# Editing a nanobody against an S100-type calcium binding protein

The target is an S100/CaBP-9k-type calcium binding subdomain domain-containing protein from Euacanthomorphacea.

Target sequence (possibly one domain of the protein): MVSADSVPQYSELELAINMFVTEFHKAADNGATMNTTQFQTLVSKQMPAVAKTVENEEGLGQVLNQMQVESGQNISFGNFWNLINKQAVQVFSTMLKEKSVKCHCLLQ

Starting nanobody (numbered sequentially along the chain): EVQLVESGGGLVQPGGSLRLSCAASGVTSDYYAMGWFRQAPGKGREFVATHRNLGGIGRTNYADSVKGRFTISRDNAGNSVYLQMNSLRAEDTAVYYCLFARLDFLTLLPTYSYWGQGTQVTVSS

Co-folded model of the target and the binder:
Amino acid sequence: MVSADSVPQYSELELAINMFVTEFHKAADNGATMNTTQFQTLVSKQMPAVAKTVENEEGLGQVLNQMQVESGQNISFGNFWNLINKQAVQVFSTMLKEKSVKCHCLLQ
Amino acid sequence: EVQLVESGGGLVQPGGSLRLSCAASGVTSDYYAMGWFRQAPGKGREFVATHRNLGGIGRTNYADSVKGRFTISRDNAGNSVYLQMNSLRAEDTAVYYCLFARLDFLTLLPTYSYWGQGTQVTVSS
Repeated sequence: MVSADSVPQYSELELAINMFVTEFHKAADNGATMNTTQFQTLVSKQMPAVAKTVENEEGLGQVLNQMQVESGQNISFGNFWNLINKQAVQVFSTMLKEKSVKCHCLLQ
Repeated sequence: EVQLVESGGGLVQPGGSLRLSCAASGVTSDYYAMGWFRQAPGKGREFVATHRNLGGIGRTNYADSVKGRFTISRDNAGNSVYLQMNSLRAEDTAVYYCLFARLDFLTLLPTYSYWGQGTQVTVSS
């Protein structure tokens, strides 16, 4: 048996992909989809910016629509990836703005 | 709320060894970093070592000044981190602080952090 500390070094990208896939499988109880409650639990643990939005019915509905989840359907990994993609684009935009304005602060 | 309890400091001769411990309670995430910073008299806090827990996968980093002499490790069951300090030198004399930082799931950057009370390490003949 190999402990987590003895596993070969993964790239940061491999770790990020593994984190997304692993957390989805855990939330879905290793099923193909997760229901709304499982999604809210995952988000409350891992994505606090989104967690606040999905605390009420209106916010949850908006997020599910952004994920392209059709009414009455469970959430697939593809739906979850749409949320990840939107968050990643937002992070990219924030980091680009900081580089154009504050990038020298990070080097200090 | 995370609380940290540090131990293991003391007085040791140059070339000696010490093992620091930091036990975290109230940890609710599988994505966090724990580590050690130190502060010598009249100086700012200086990074020593970190261990990131990324959903059970560990990643360590060390300051250049301690590489090869210090080893950070974890007790996954207890949320404790240890710093094995070997070949100690006078310049290692400092208060050593444990840090806990929860990591953002998307960016892996710290979102909030907690500091321990500090434990004194004195290397003197």

All structures and outcomes here are computed predictions, not measurements of binding.

## 1. Leu106→Val

With Leu106→Val in CDR3, the modelled interface held level. Valine kept leucine's contacts with target Phe20, Ile84 and Gln87 and added Met47 as the pose shifted, while binder Leu108 lost target Met19. These changes may have cancelled out. The starting nanobody remained the best design so far.

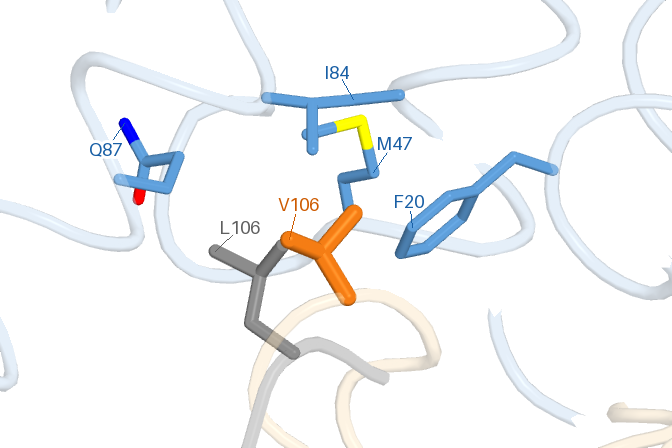
Leu106→Val beside target Phe20, Met47, Ile84 and Gln87, with the old side chain gray, the new one orange and target residues blue. These views use one predicted model apiece and draw its polar contacts as dashes; the text follows the consensus of the predictions, so the two can differ.

## 2. Ile57→Arg

Ile57→Arg in CDR2 made the modelled interface deteriorate. Isoleucine had rested against target Tyr10 and Leu15, but the arginine variant could not be placed reliably. A charged side chain probably suits that nonpolar patch poorly.

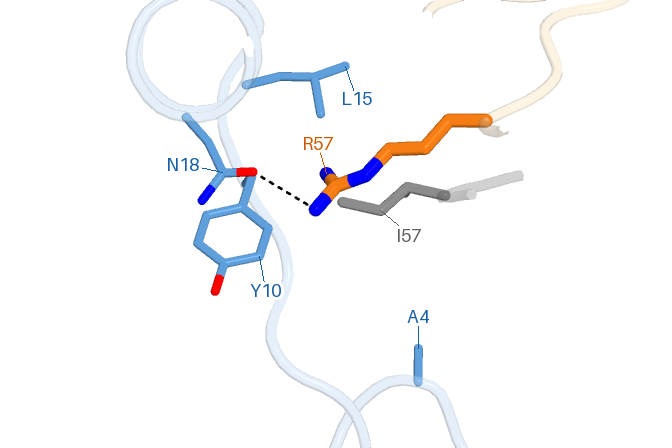
Ile57→Arg with target Ala4, Tyr10, Leu15 and Asn18.

## 3. Arg52→His and Arg59→Val

This variant paired Arg52→His with Arg59→Val in CDR2, and the modelled interface deteriorated. Both arginines had formed salt bridges with target Glu12. Arg59 also lay against target Gln9 and Leu15 and hydrogen-bonded to the Tyr10 backbone. The new pose was uncertain. Leaving Glu12 without a positive partner is a plausible cause, though neither edit can be blamed individually.

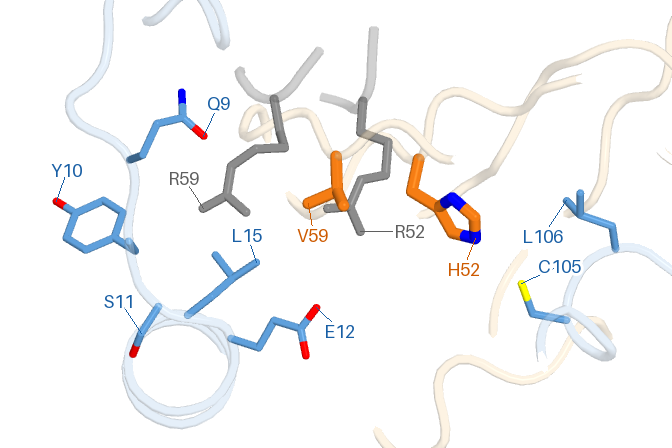
Arg52→His and Arg59→Val near target Gln9, Tyr10, Glu12 and Leu15.

## 4. Tyr31→Asn and Leu106→Ala

The modelled interface deteriorated when Tyr31→Asn in CDR1 was combined with Leu106→Ala. Binder Tyr31 had covered target Met19, Glu23 and Gln46, with a hydrogen bond to Glu23, while binder Leu106 met target Phe20, Ile84 and Gln87. No dependable pose emerged. Both replacements are smaller, so either could have left a gap.

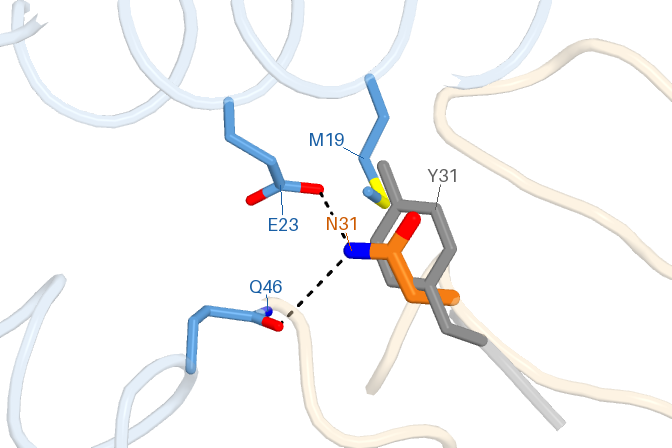
Tyr31→Asn with target Met19, Glu23 and Gln46.

## 5. Gly56→Phe

Gly56→Phe in CDR2 left the modelled interface about where it was. Glycine had no consistent contact, and in a shifted pose the new ring only grazed target Ala4 and Thr22. There seemed to be room for bulk here but little surface to bury. The edit was not kept.

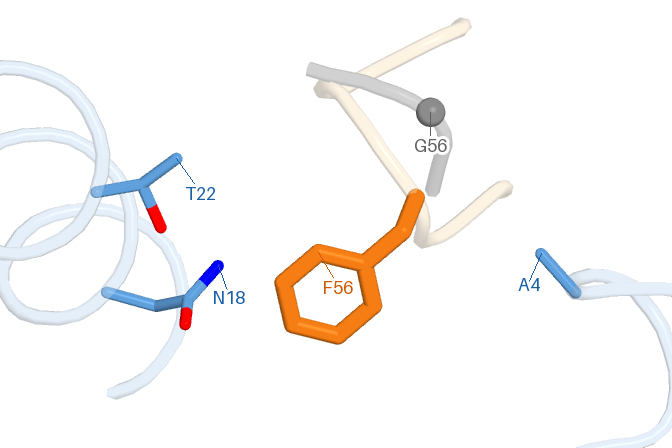
Gly56→Phe near target Ala4, Asn18 and Thr22.

## 6. Tyr31→Phe

Tyr31→Phe, on its own, caused the modelled interface to deteriorate, and the pose became uncertain. Phenylalanine retains the ring that lay on target Met19, Glu23 and Gln46 but lacks the hydroxyl, the likely hydrogen-bond donor to Glu23. Together with the asparagine variant, this suggests a need for a polar group held at tyrosine's reach.

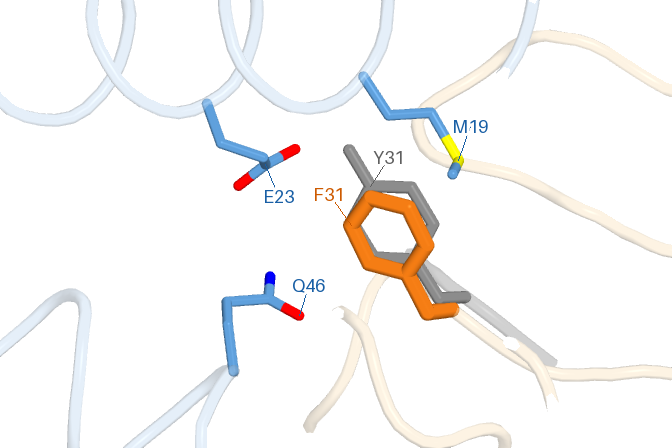
Tyr31→Phe beside target Met19, Glu23 and Gln46.

## 7. Arg59→Ile and Leu106→Tyr

With Arg59→Ile and Leu106→Tyr together, the modelled interface deteriorated. An isoleucine side chain cannot bridge to target Glu12 or hydrogen-bond to the Tyr10 backbone, and tyrosine may crowd the site between target Phe20 and Ile84. The pose was too doubtful to tell which mattered.

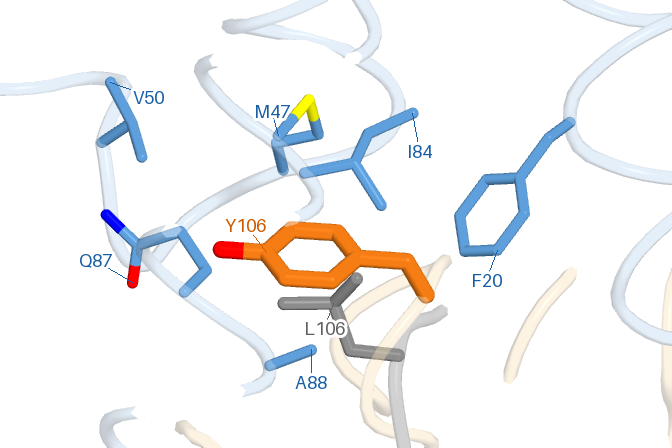
Leu106→Tyr among target Phe20, Met47, Val50, Ile84 and Gln87.

## 8. Phe105→Ile

Phe105→Ile in CDR3 improved the modelled interface. Isoleucine kept the contacts with target Met19, Glu23 and Gln46, exchanged Phe20 for Met47, and formed a backbone-to-backbone hydrogen bond with Gln46. As the pose shifted, binder Asp104 settled against target Met47 and Pro48 and hydrogen-bonded to the Ala49 backbone, while binder Leu106 left target Phe20.

The smaller side chain apparently let CDR3 sit closer to this target loop. This variant became the best design so far.

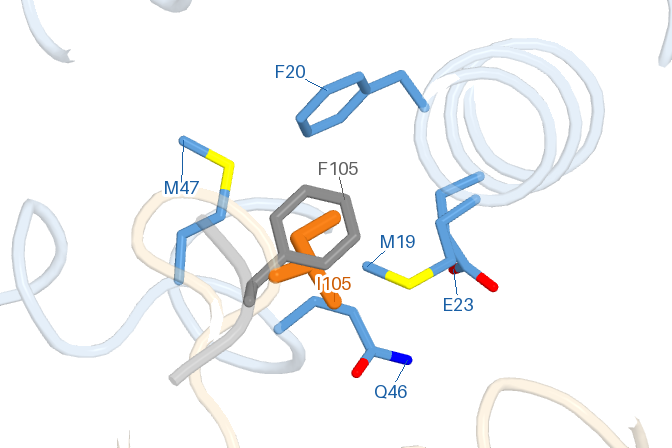
Phe105→Ile with target Met19, Phe20, Glu23, Gln46 and Met47.

## 9. Ile57→Phe

Ile57→Phe made no real difference to the modelled interface. Isoleucine now touched only target Leu15, whereas the ring also reached Ala4 and Tyr10. Elsewhere, binder Pro110 lost target Leu106. The nonpolar patch seemed to accept a ring more readily than a charge, but the edit was not carried forward from this variant.

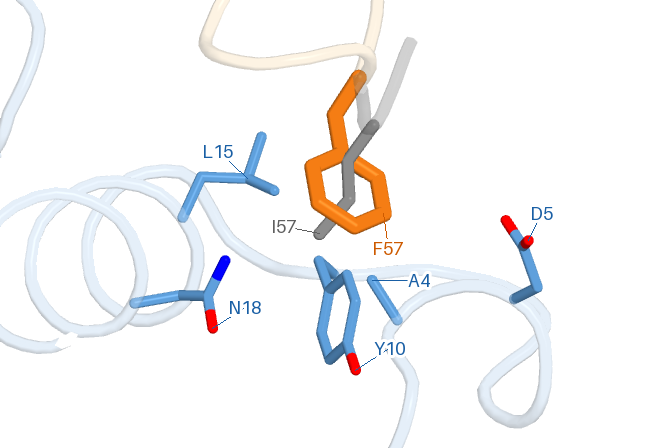
Ile57→Phe near target Ala4, Tyr10 and Leu15.

## 10. Asp104→Leu

After Asp104→Leu in CDR3, the modelled interface deteriorated sharply. Aspartate had lain against target Met47 and Pro48 while hydrogen-bonding to the Ala49 backbone, and the leucine variant had no trustworthy pose. Although those target side chains are nonpolar, their exposed backbone probably needs a hydrogen-bond acceptor, which leucine's side chain cannot supply.

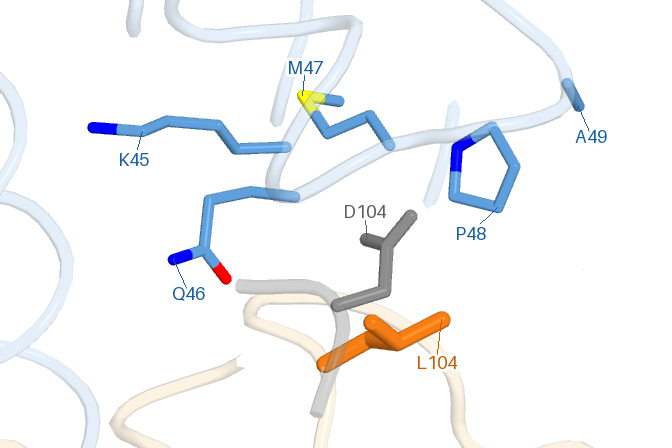
Asp104→Leu beside the target stretch from Lys45 to Ala49.

## 11. Leu106→Val

Leu106→Val was made on the design carrying Ile105, and the modelled interface deteriorated. Leucine had been touching target Met47, Leu83, Ile84 and Gln87, and valine traded Leu83 for Phe20. New hydrogen bonds appeared elsewhere, but binder Arg59 lost target Leu15 and binder Leu108 lost target Met19.

The same edit had been neutral in the starting nanobody. Leucine's extra length may have mattered only once the shifted pose put Leu83 within reach.

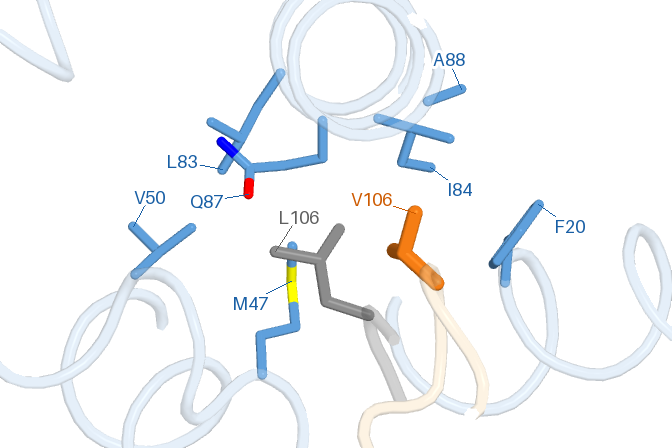
Leu106→Val among target Phe20, Met47, Leu83, Ile84 and Gln87.

## 12. Pro110→Tyr

The modelled interface improved greatly with Pro110→Tyr in CDR3. Both residues touched target Leu106, so the local contact does not explain the gain. Elsewhere, binder Ser29 gained a hydrogen bond to target Gln46, and binder Leu103 took over target Met19 from Ile105 and Leu108. Less favorably, binder Asp30 approached the like-charged target Glu23, and binder Thr111 lost target Pro48.

Removing proline's backbone constraint may have let CDR3 settle differently. This became the best design so far, carrying Ile105 and Tyr110.

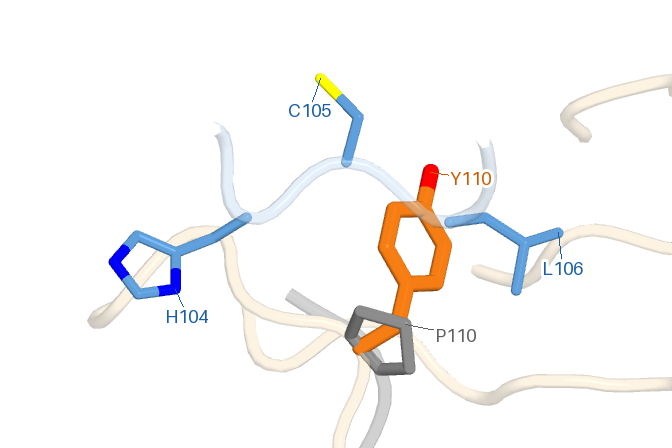
Pro110→Tyr near target His104, Cys105 and Leu106.

## 13. Leu108→Val

Leu108→Val in CDR3 led the modelled interface to deteriorate. Leucine had only brushed target Ala16, Met19 and Phe20, and valine made no lasting contact, although binder Ile105 regained Met19. Valine may be too short to reach this helix, or its branching next to the backbone may disturb the loop.

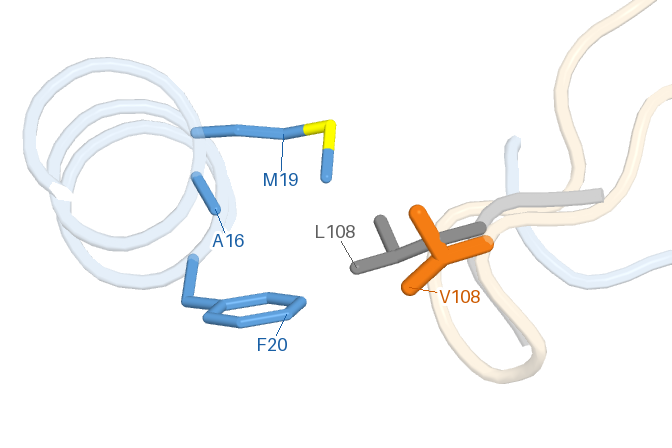
Leu108→Val with target Ala16, Met19 and Phe20.

## 14. Ser29→Thr and Asp104→Glu

Combining Ser29→Thr in CDR1 with Asp104→Glu made the modelled interface deteriorate. Threonine only skimmed target Gln46, to which serine had hydrogen-bonded. Glutamate kept target Pro48 and the bond to the Ala49 backbone, but it lost Met47, as did binder Ile105. Binder Asp30 also lost its salt bridge to target Lys26, though it moved clear of Glu23.

Both edits add a carbon while preserving the chemistry, which hints at a tight fit at one or both sites.

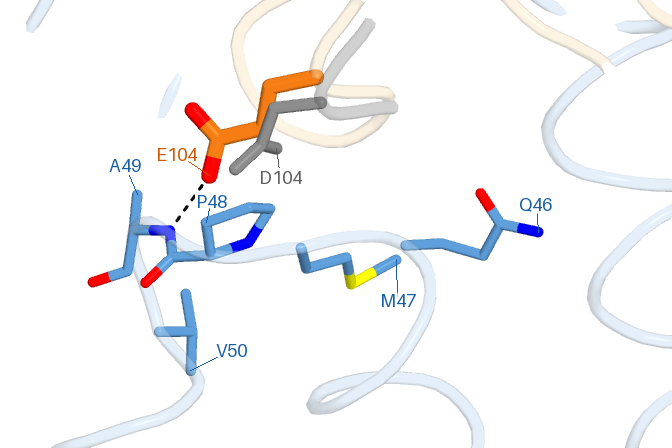
Asp104→Glu beside the target stretch from Gln46 to Val50.

## 15. Ile57→Phe and Leu108→Gln

Ile57→Phe came paired with Leu108→Gln, and the modelled interface improved. Binder position 57 kept target Leu15 and exchanged Val7 for Tyr10. Gln108 rested on target Ala16, replacing leucine's glancing contacts, and binder Leu54 gained target Met19.

Glutamine offers more reach than valine and a polar tip, which may suit a partly exposed site. It cannot take the credit alone, because Phe57 had been neutral only in an earlier background. Both edits joined the best design so far.

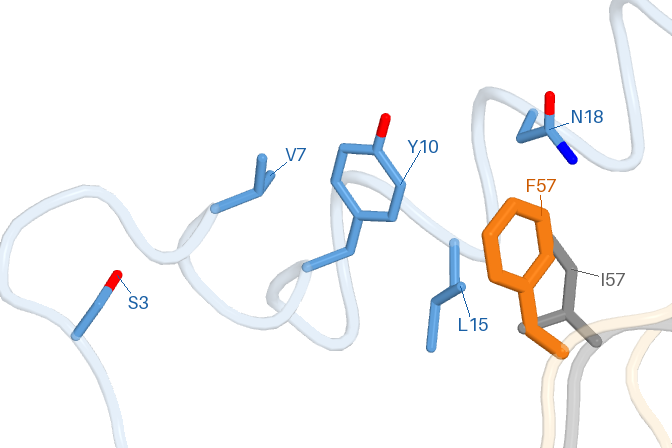
Ile57→Phe near target Val7, Tyr10 and Leu15.

## 16. Tyr110→Leu

Tyr110→Leu left the modelled interface essentially unchanged. By now tyrosine had no persistent target contact, and leucine made none either. This supports the idea that the earlier gain came from losing proline more than from adding a ring. Tyr110 stayed.

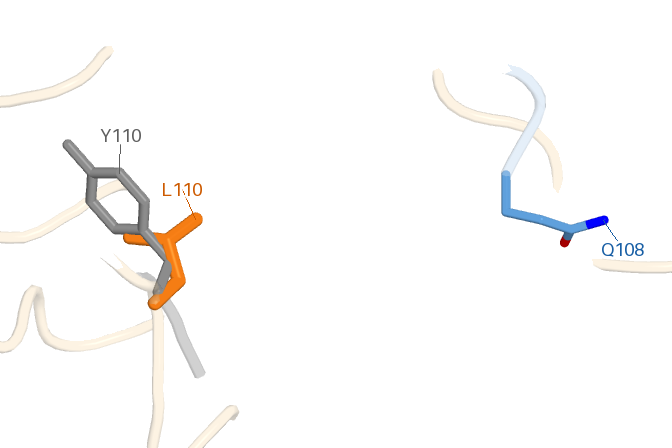
Tyr110→Leu with target Gln108.

## 17. Arg52→Tyr

The modelled interface deteriorated with Arg52→Tyr. The salt bridge from position 52 to target Glu12 disappeared, and tyrosine found no stable contact. Binder Arg59 resumed its bridge to Glu12 and binder Asp30 gained hydrogen bonds to target Gln46, but these did not compensate. As the histidine variant had hinted, position 52 seems to need a long, positive side chain.

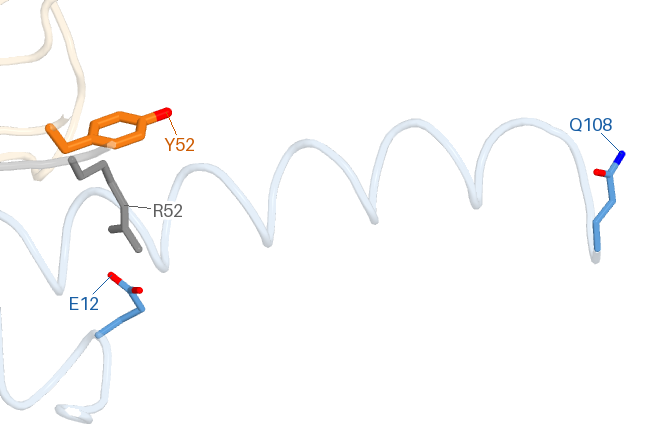
Arg52→Tyr with target Glu12 and Gln108.

## 18. Ser113→Asp

Ser113→Asp in CDR3 neither improved the modelled interface nor made it deteriorate. Neither residue engaged the target, so the added charge probably faced solvent. Serine was retained.

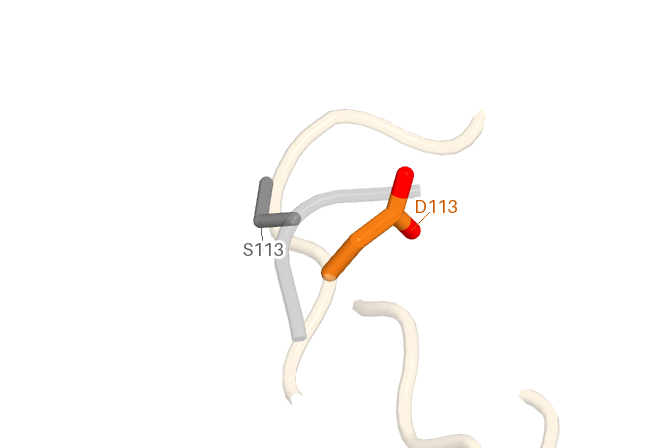
Ser113→Asp, with no target residue close enough to be drawn.

## 19. Leu54→Lys

With Leu54→Lys in CDR2, the modelled interface stayed about the same. Lysine gave up leucine's contact with target Met19, and binder Asp30 lost its salt bridge to target Lys26. In exchange, Asp30 hydrogen-bonded to target Gln46, binder Arg59 bridged to target Glu12, and binder Arg102 met target Pro48. The Leu54 contact therefore looked dispensable, but the edit was not kept.

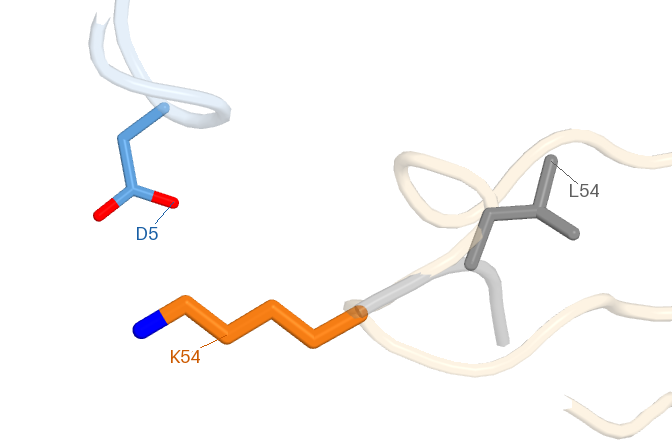
Leu54→Lys near target Asp5, with the old binder laid onto the new pose.

## The final design and what the target wants

The best design overall was variant 15, carrying Ile57→Phe, Phe105→Ile, Leu108→Gln and Pro110→Tyr. Its modelled interface was confidently predicted and greatly improved over the start.

Final sequence: EVQLVESGGGLVQPGGSLRLSCAASGVTSDYYAMGWFRQAPGKGREFVATHRNLGGFGRTNYADSVKGRFTISRDNAGNSVYLQMNSLRAEDTAVYYCLFARLDILTQLYTYSYWGQGTQVTVSS

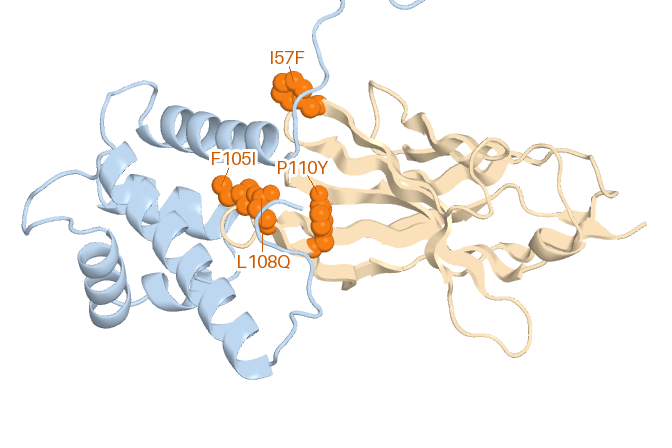
The final complex, with the target pale blue, the binder pale orange and the side chains that differ from the start as orange spheres.

The predictions favor a CDR3 fitted closely to the target stretch from Gln46 to Val50. That means a short hydrogen-bond acceptor, binder Asp104, facing the target's Ala49 backbone, and a compact aliphatic residue, binder Ile105, against target Gln46 and Met47. Binder Leu106 supplies the length to reach target Leu83 and Ile84.

Around this core, they favor binder Tyr31 with its hydroxyl for target Glu23, and binder Arg52 for target Glu12. Binder Arg59 also looks worth keeping, though it was only changed in pairs. Position 57 suits a nonpolar side chain over target Tyr10 and Leu15, and its phenylalanine did well alongside binder Gln108. Binder positions 54, 56 and 113 tolerated the substitutions tried, and 110 took tyrosine or leucine.

On the binder, the predictions argue against leucine at 104, proline at 110, arginine at 57, valine at 108 (or at 106 once Ile105 is present), and removing either the Tyr31 hydroxyl or the Arg52 charge.